Design review of a nanobody against a bacterial integrase

A tryptophan, set in a strand between lysines, is the most distinctive residue of this site on a bacterial integrase. Beside the strand lies a helical surface that mixes aliphatic side chains with glutamates and arginines. The binder is a 125-residue nanobody. All structures and binding effects described here come from computation, and none has been measured.

Target sequence, possibly a single domain: MKHKVKWTKRCEDGIKREVRVEITRGGLKWQFKRADEDRWDYDSQPTEEEWTTLEEILNLRARRGKGLTMQEAVRRQRRLG

Starting nanobody: DVQLVESGGGLVNPGGSLRLSCAASGRTFSIGSTGWFRQAPGKEREFVVAINRKDISMDAVSLEGRFTISRDNAKNTVYLQINSLRPEDTAVYYCASADSSRILLGIYPEDYDYWGQGTLVTVSS

Predicted complex (target, then binder):
Amino acid sequence: MKHKVKWTKRCEDGIKREVRVEITRGGLKWQFKRADEDRWDYDSQPTEEEWTTLEEILNLRARRGKGLTMQEAVRRQRRLG
Amino acid sequence: DVQLVESGGGLVNPGGSLRLSCAASGRTFSIGSTGWFRQAPGKEREFVVAINRKDISMDAVSLEGRFTISRDNAKNTVYLQINSLRPEDTAVYYCASADSSRILLGIYPEDYDYWGQGTLVTVSS
């Protein structure tokens, strides 16, 4: 069972940064990509803004019935940080 | 308390491009997020793309990156750039905005508080 979330941020230098999160029962897999780079970054930790963005997206989806367990899992991973 | 007016729709050829505008008026300081939706004849209103106050944006994967949102805060205007237009892109396009108390990138119409009247885009063959 996998759930995927993605978004794009236009950074202060004007370059777009794509964020992808794969959410499973085993945890979260974060991936980042700047538009001016060739490769995806699998190693960096998410920023506080990125955690907040993920939690807000999942909160909206929880109003549709199935998001509570994902919200709890994401909050736990954020605390382990 | 917020009014949204879309403009820029029209008839375009396949492969063309179009830029839609969503001008906001009223208590615009309360707008946190703006999204674009579309509704083709006989179909439900479909999410296209959204942007929040921090320039975080999210698009529908099925649209293959052909739709780009941008914001001009000085004009209280949000734009939708549509590239590589196809006949299936024919729809009424709506902009929608959400209360600034949330950092919101909702993909559902009920996530949004204010709606424009829509602008028609027709892609001919």

Numbering runs sequentially along each chain, without an antibody scheme. In the starting model, the binder's CDR2 pairs with the target strand at Thr8 and Arg10, while its CDR3 lies along the target helix from Glu56 to Arg64. Each variant is compared with the baseline, the best design up to that point. Replacements are always in the binder.

K54F/L105V/G106D gives a predicted loss. In CDR2, Lys54 hydrogen-bonds through its backbone to target Lys9, while CDR3 residues Leu105 and Gly106 only graze the helix. The variant has no reliable pose. An aspartate beside target Leu60 may be unfavorable, but its effect cannot be separated from the others.

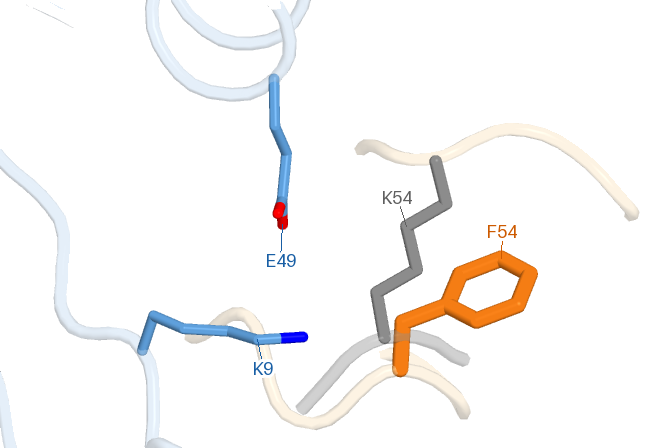
K54F near target Lys9 and Glu49, with the old side chain gray, the new one orange and target residues blue. Only one of the repeated predictions is pictured each time, with dashes for its possible hydrogen bonds; the description keeps to bonds found in a majority of the models.

D55V/I56Q/L104A is predicted to impair binding severely. Binder Asp55 has a salt bridge and a backbone hydrogen bond with target Arg10, Ile56 packs against target Trp7, Lys9, Glu49 and Thr53, and Leu104 rests on target Leu60. Removing charge and hydrophobic surface together plausibly explains why no dependable pose remains.

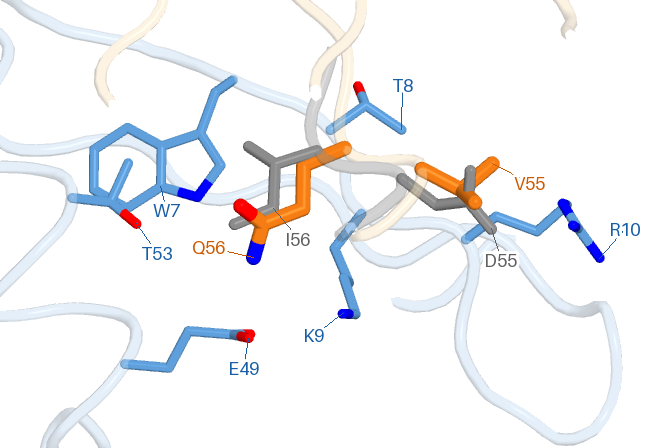
I56Q and D55V laid onto the earlier pose, with target Trp7 to Arg10, Glu49 and Thr53.

With I103V/L104P/D111N in CDR3, predicted affinity falls sharply. Binder Ile103 and Leu104 contact target Glu56 and Leu60 respectively, and Asp111 pairs with target Arg63. Proline may distort the loop, and asparagine cannot keep the salt bridge. The variant's placement is uncertain.

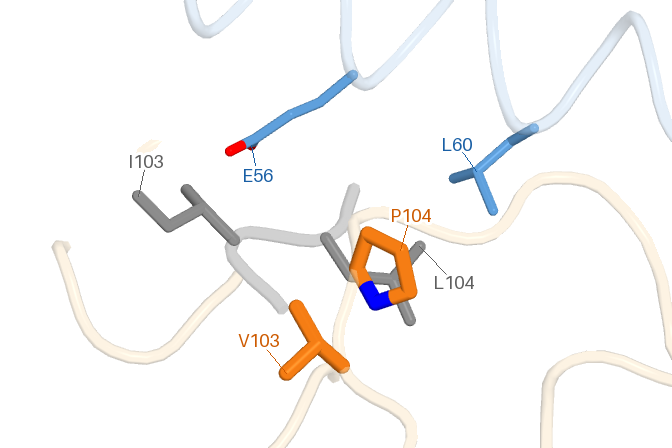
L104P and I103V beside target Glu56 and Leu60.

I56L/L104Y/E110W brings a large predicted loss. It reshapes the binder side chains on target Trp7 and Leu60 and removes Glu110's salt bridge to target Arg64. No convincing pose emerges, so whether shape or charge matters more stays open.

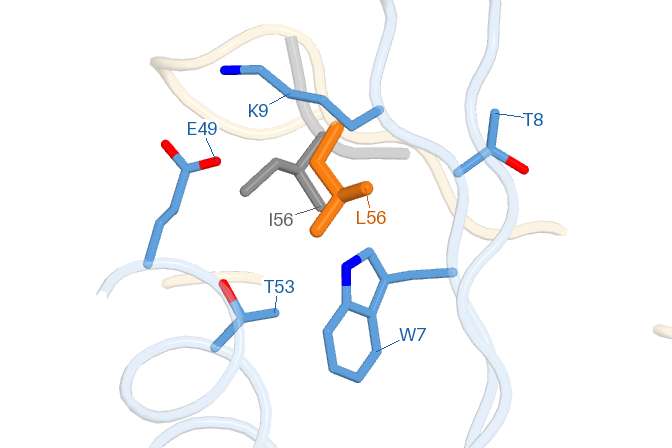
I56L laid onto the earlier pose, among target Trp7, Thr8, Lys9, Glu49 and Thr53.

M58R is expected to hurt. Met58, in CDR2, lightly brushes target Lys6, Trp7 and Ile57. The variant cannot be placed reliably, perhaps because a positive charge suits neither the nearby lysine nor the hydrophobic neighbors.

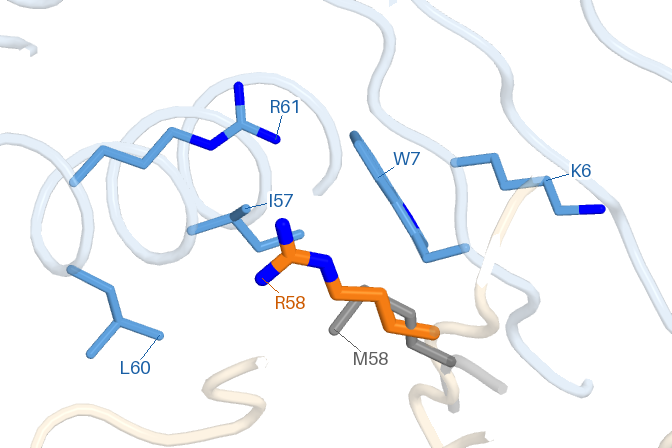
M58R with target Lys6, Trp7, Ile57, Leu60 and Arg61.

For D59K/Y108T/D111I, predicted binding is greatly reduced. Binder Asp59 and Asp111 form salt bridges with target Lys6 and Arg63, and Tyr108 lies against target Arg64. Reversing one charge, deleting another and removing the ring probably all suit this basic surface poorly, and the pose is unresolved.

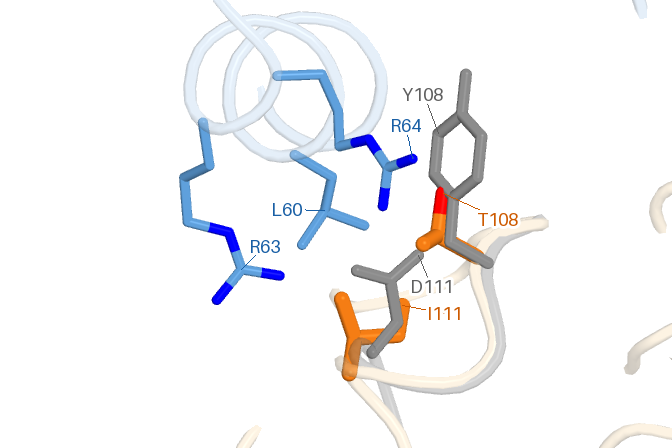
D111I and Y108T laid onto the earlier pose, near target Leu60, Arg63 and Arg64.

L104F is predicted to improve binding. Where the CDR3 leucine packs on target Leu60, phenylalanine packs on target Thr53 and Glu56, and the pose shifts. Binder Met58 now meets target Ile57, Ile107 meets Leu60 and Tyr108 meets Arg63, while binder Ile56 and Ile103 give up packing on target Glu49 and Glu56. The broader ring seems to seat the loop better along the helix. This variant becomes the baseline.

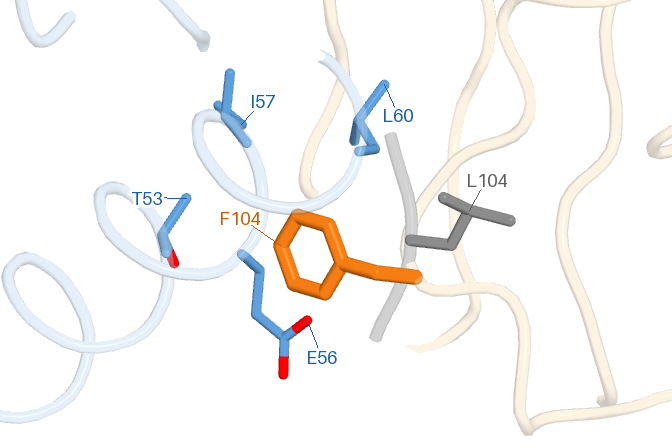
L104F against target Thr53, Glu56, Ile57 and Leu60.

Predicted affinity falls with K54Q/S57Y/F104L. Binder Gln54 and Tyr57 keep the backbone bonds to target Lys9 and Thr8, and the tyrosine adds packing on Thr8. The restored leucine, however, only skims target Glu56 and Leu60. Other packing rearranges, and binder Asp59 loses target Lys6. Giving up the phenylalanine is a likely contributor, given its benefit alone.

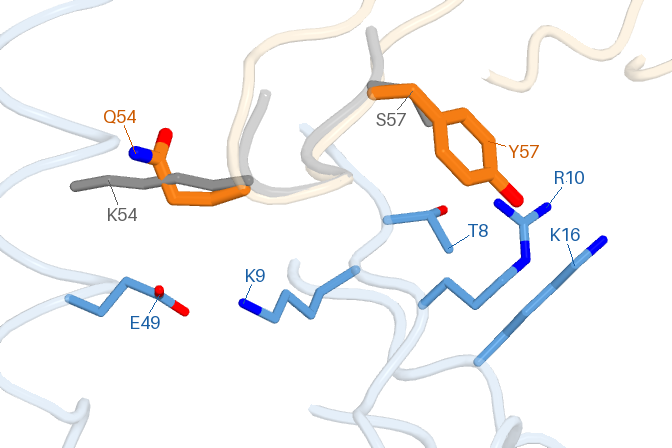
S57Y and K54Q with target Thr8, Lys9, Arg10, Lys16 and Glu49.

S57G/D59N/Y108M is expected to hurt badly. Glycine may loosen the binder backbone paired with target Thr8, asparagine removes the charge facing target Lys6, and methionine replaces the ring on target Arg63 and Arg64. There is no trustworthy pose to distinguish these effects.

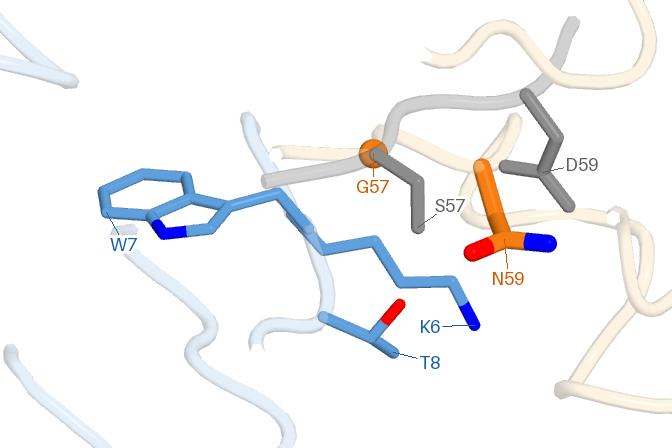
S57G and D59N beside target Lys6, Trp7 and Thr8.

A large predicted loss follows F104M/L105A/D111T. CDR3 gives up its ring on target Thr53 and Glu56, a leucine near target Leu60, and its salt bridge to target Arg63. The model finds no firm placement, consistent with a weaker hold on the helix.

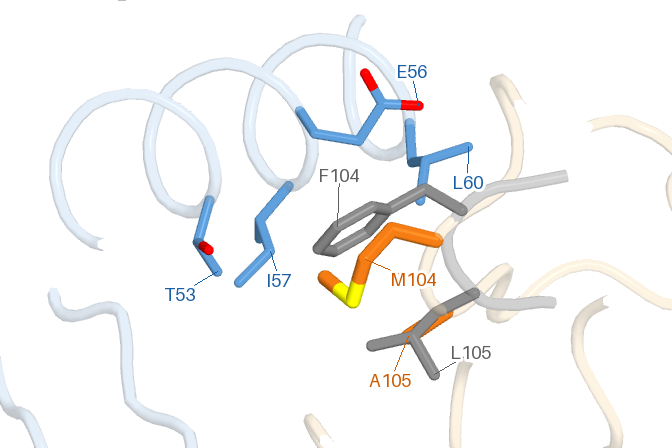
F104M and L105A facing target Thr53, Glu56, Ile57 and Leu60.

I56T is predicted to impair binding greatly. The baseline's CDR2 isoleucine packs on target Trp7, Lys9 and Thr53, spanning strand and helix. Threonine keeps the branching but is smaller and polar, and no reliable pose survives. This lone replacement suggests that hydrophobic bulk beside the tryptophan is central to the interface.

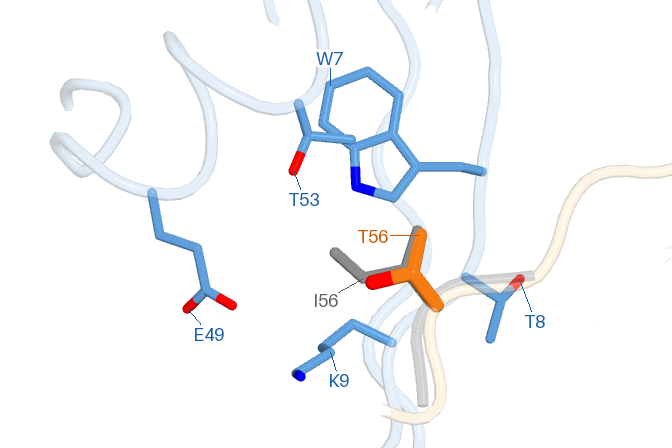
I56T amid target Trp7, Thr8, Lys9, Glu49 and Thr53.

Y108Q reduces predicted binding. The CDR3 tyrosine packs on target Arg63 and Arg64, whereas glutamine retains only Arg64, and binder Ile107 also loses target Leu60. A flat aromatic ring probably covers the long arginine side chains better than an amide does.

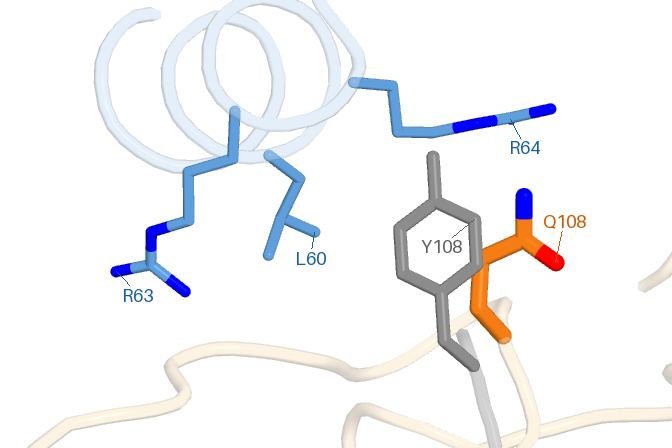
Y108Q near target Leu60, Arg63 and Arg64.

With S57N/M58E/F104K, the predicted loss is large. Binder Ser57 pairs with target Thr8, Met58 packs on target Ile57, and Phe104 covers target Thr53 and Glu56. Charging both hydrophobic positions is a plausible cause, even with Glu56 available to a lysine, but the pose is too uncertain to tell.

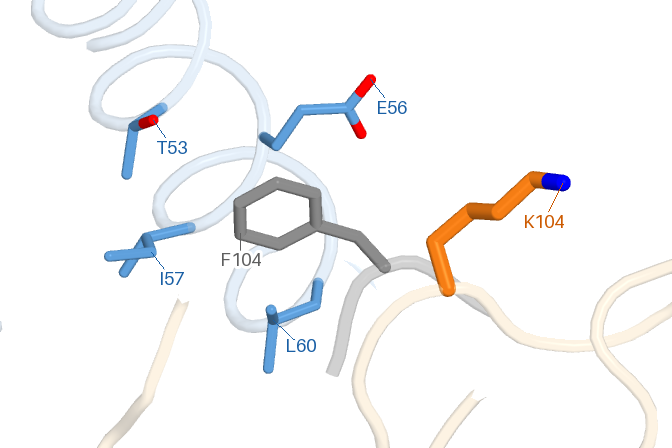
F104K laid onto the earlier pose, with target Thr53, Glu56, Ile57 and Leu60.

R53S/L105I/G106S yields a predicted gain. Position 53 in CDR2 has no steady target contact before or after, and Ile105, like the leucine, only brushes the helix. Ser106 adds packing on target Leu60 that glycine lacks. Binder Tyr108 moves its packing from target Arg63 to Leu60, Ile107 eases off Leu60, and Asp111 pairs with target Arg64. A better-settled CDR3 may be responsible, though no single replacement can take the credit. All three enter the baseline.

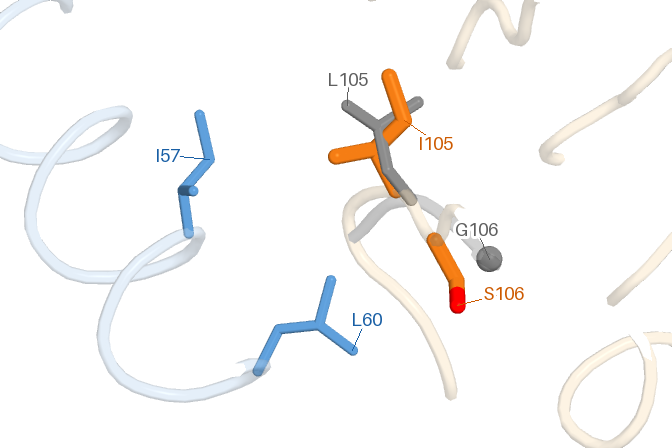
L105I and G106S beside target Ile57 and Leu60.

Predicted affinity drops steeply with I56D/I107T/E110Q. Aspartate puts a charge where binder Ile56 packs on target Trp7, Glu49 and Thr53. Threonine replaces a light contact with target Leu60, and glutamine removes a salt bridge to target Arg64. The pose is unresolved, and the earlier threonine result makes position 56 the main suspect.

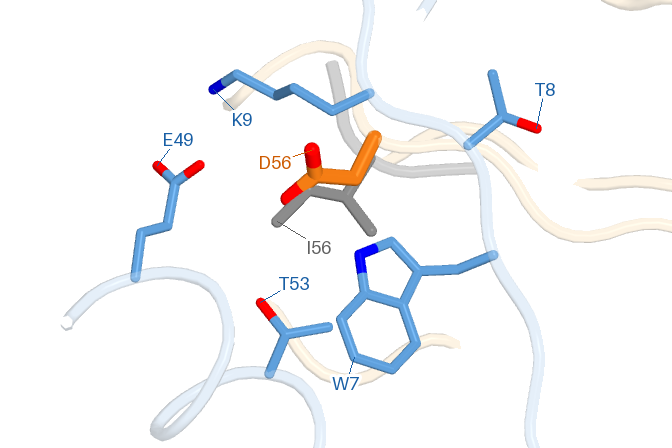
I56D laid onto the earlier pose, among target Trp7, Thr8, Lys9, Glu49 and Thr53.

M58I/S106N/D111S is expected to hurt considerably. It alters the binder side chains packed on target Ile57 and Leu60 and removes Asp111's salt bridge to target Arg64. Branching at 58, crowding at 106 or the missing charge could each contribute, and no dependable pose settles the matter.

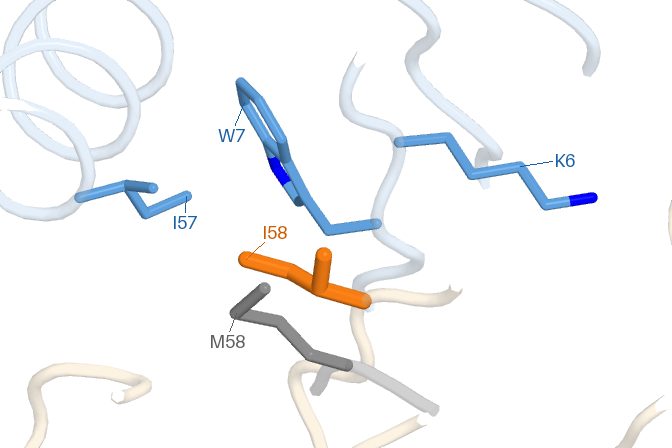
M58I near target Lys6, Trp7 and Ile57.

Predicted affinity rises with D59E/I105F/E110Y. Binder Phe105 packs on target Ile57 and Leu60, which isoleucine only grazes. Tyr110 trades glutamate's salt bridge with target Arg64 for a hydrogen bond to Arg63 and packing on Arg63 and Arg76. Glu59 has no steady contact, so the bridge to target Lys6 goes too. As the pose shifts, binder Tyr108 gains packing on target Arg63 and a hydrogen bond to the Leu60 backbone, while binder Ile56 leaves target Thr53 and Asp111 loses target Arg64. The added aromatic contacts appear to outweigh the lost salt bridges, although the replacements are not tested separately. The variant becomes the baseline.

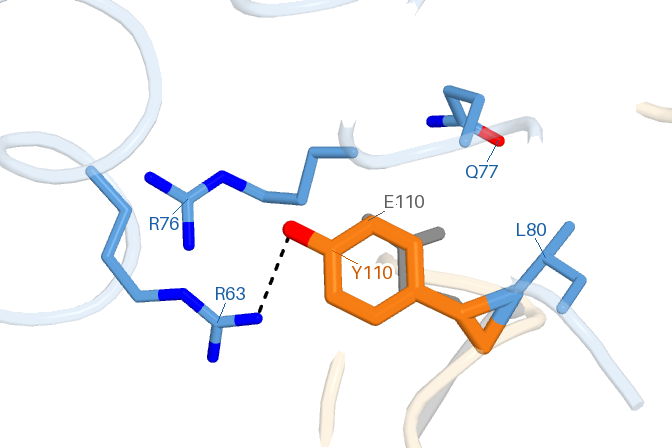
E110Y, with the old binder laid onto the new pose, near target Arg63, Arg76, Gln77 and Leu80.

That variant is the best design overall, with a confidently modelled interface and predicted binding far better than the start. Relative to the starting nanobody, it carries R53S/D59E/L104F/L105F/G106S/E110Y.

Final nanobody: DVQLVESGGGLVNPGGSLRLSCAASGRTFSIGSTGWFRQAPGKEREFVVAINSKDISMEAVSLEGRFTISRDNAKNTVYLQINSLRPEDTAVYYCASADSSRIFFSIYPYDYDYWGQGTLVTVSS

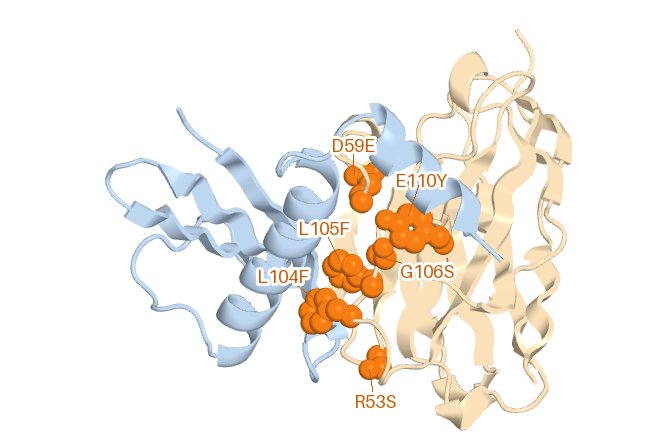
The whole final complex, with the target pale blue, the binder pale orange and side chains that differ from the start as orange spheres.

On the target strand, the predictions favor a CDR2 whose backbone bonds to Thr8, Lys9 and Arg10, with binder Asp55 supplying a negative charge for Arg10. They favor isoleucine at binder position 56 against target Trp7, and methionine at 58 against target Ile57. Polar side chains at 56 and charged ones at 58 are best avoided, as the I56T and M58R variants suggest.

On the helices, the predictions favor aromatic CDR3 side chains: Phe104 on target Thr53 and Glu56, Phe105 on Ile57 and Leu60, Tyr108 on Leu60 and Arg63, and Tyr110 on Arg63 and Arg76. The evidence is direct for 104 and 108, and comes from a combined variant for 105 and 110. Binder Asp111, paired with target Arg63 in the final model, is worth keeping, since every variant lacking it shows a large predicted loss, though always alongside other replacements. The salt bridges from binder positions 59 and 110 appear expendable. What the predictions favor, then, is preserved strand pairing, hydrophobic cover for the tryptophan, and rings along the helix that are not traded for smaller or charged side chains.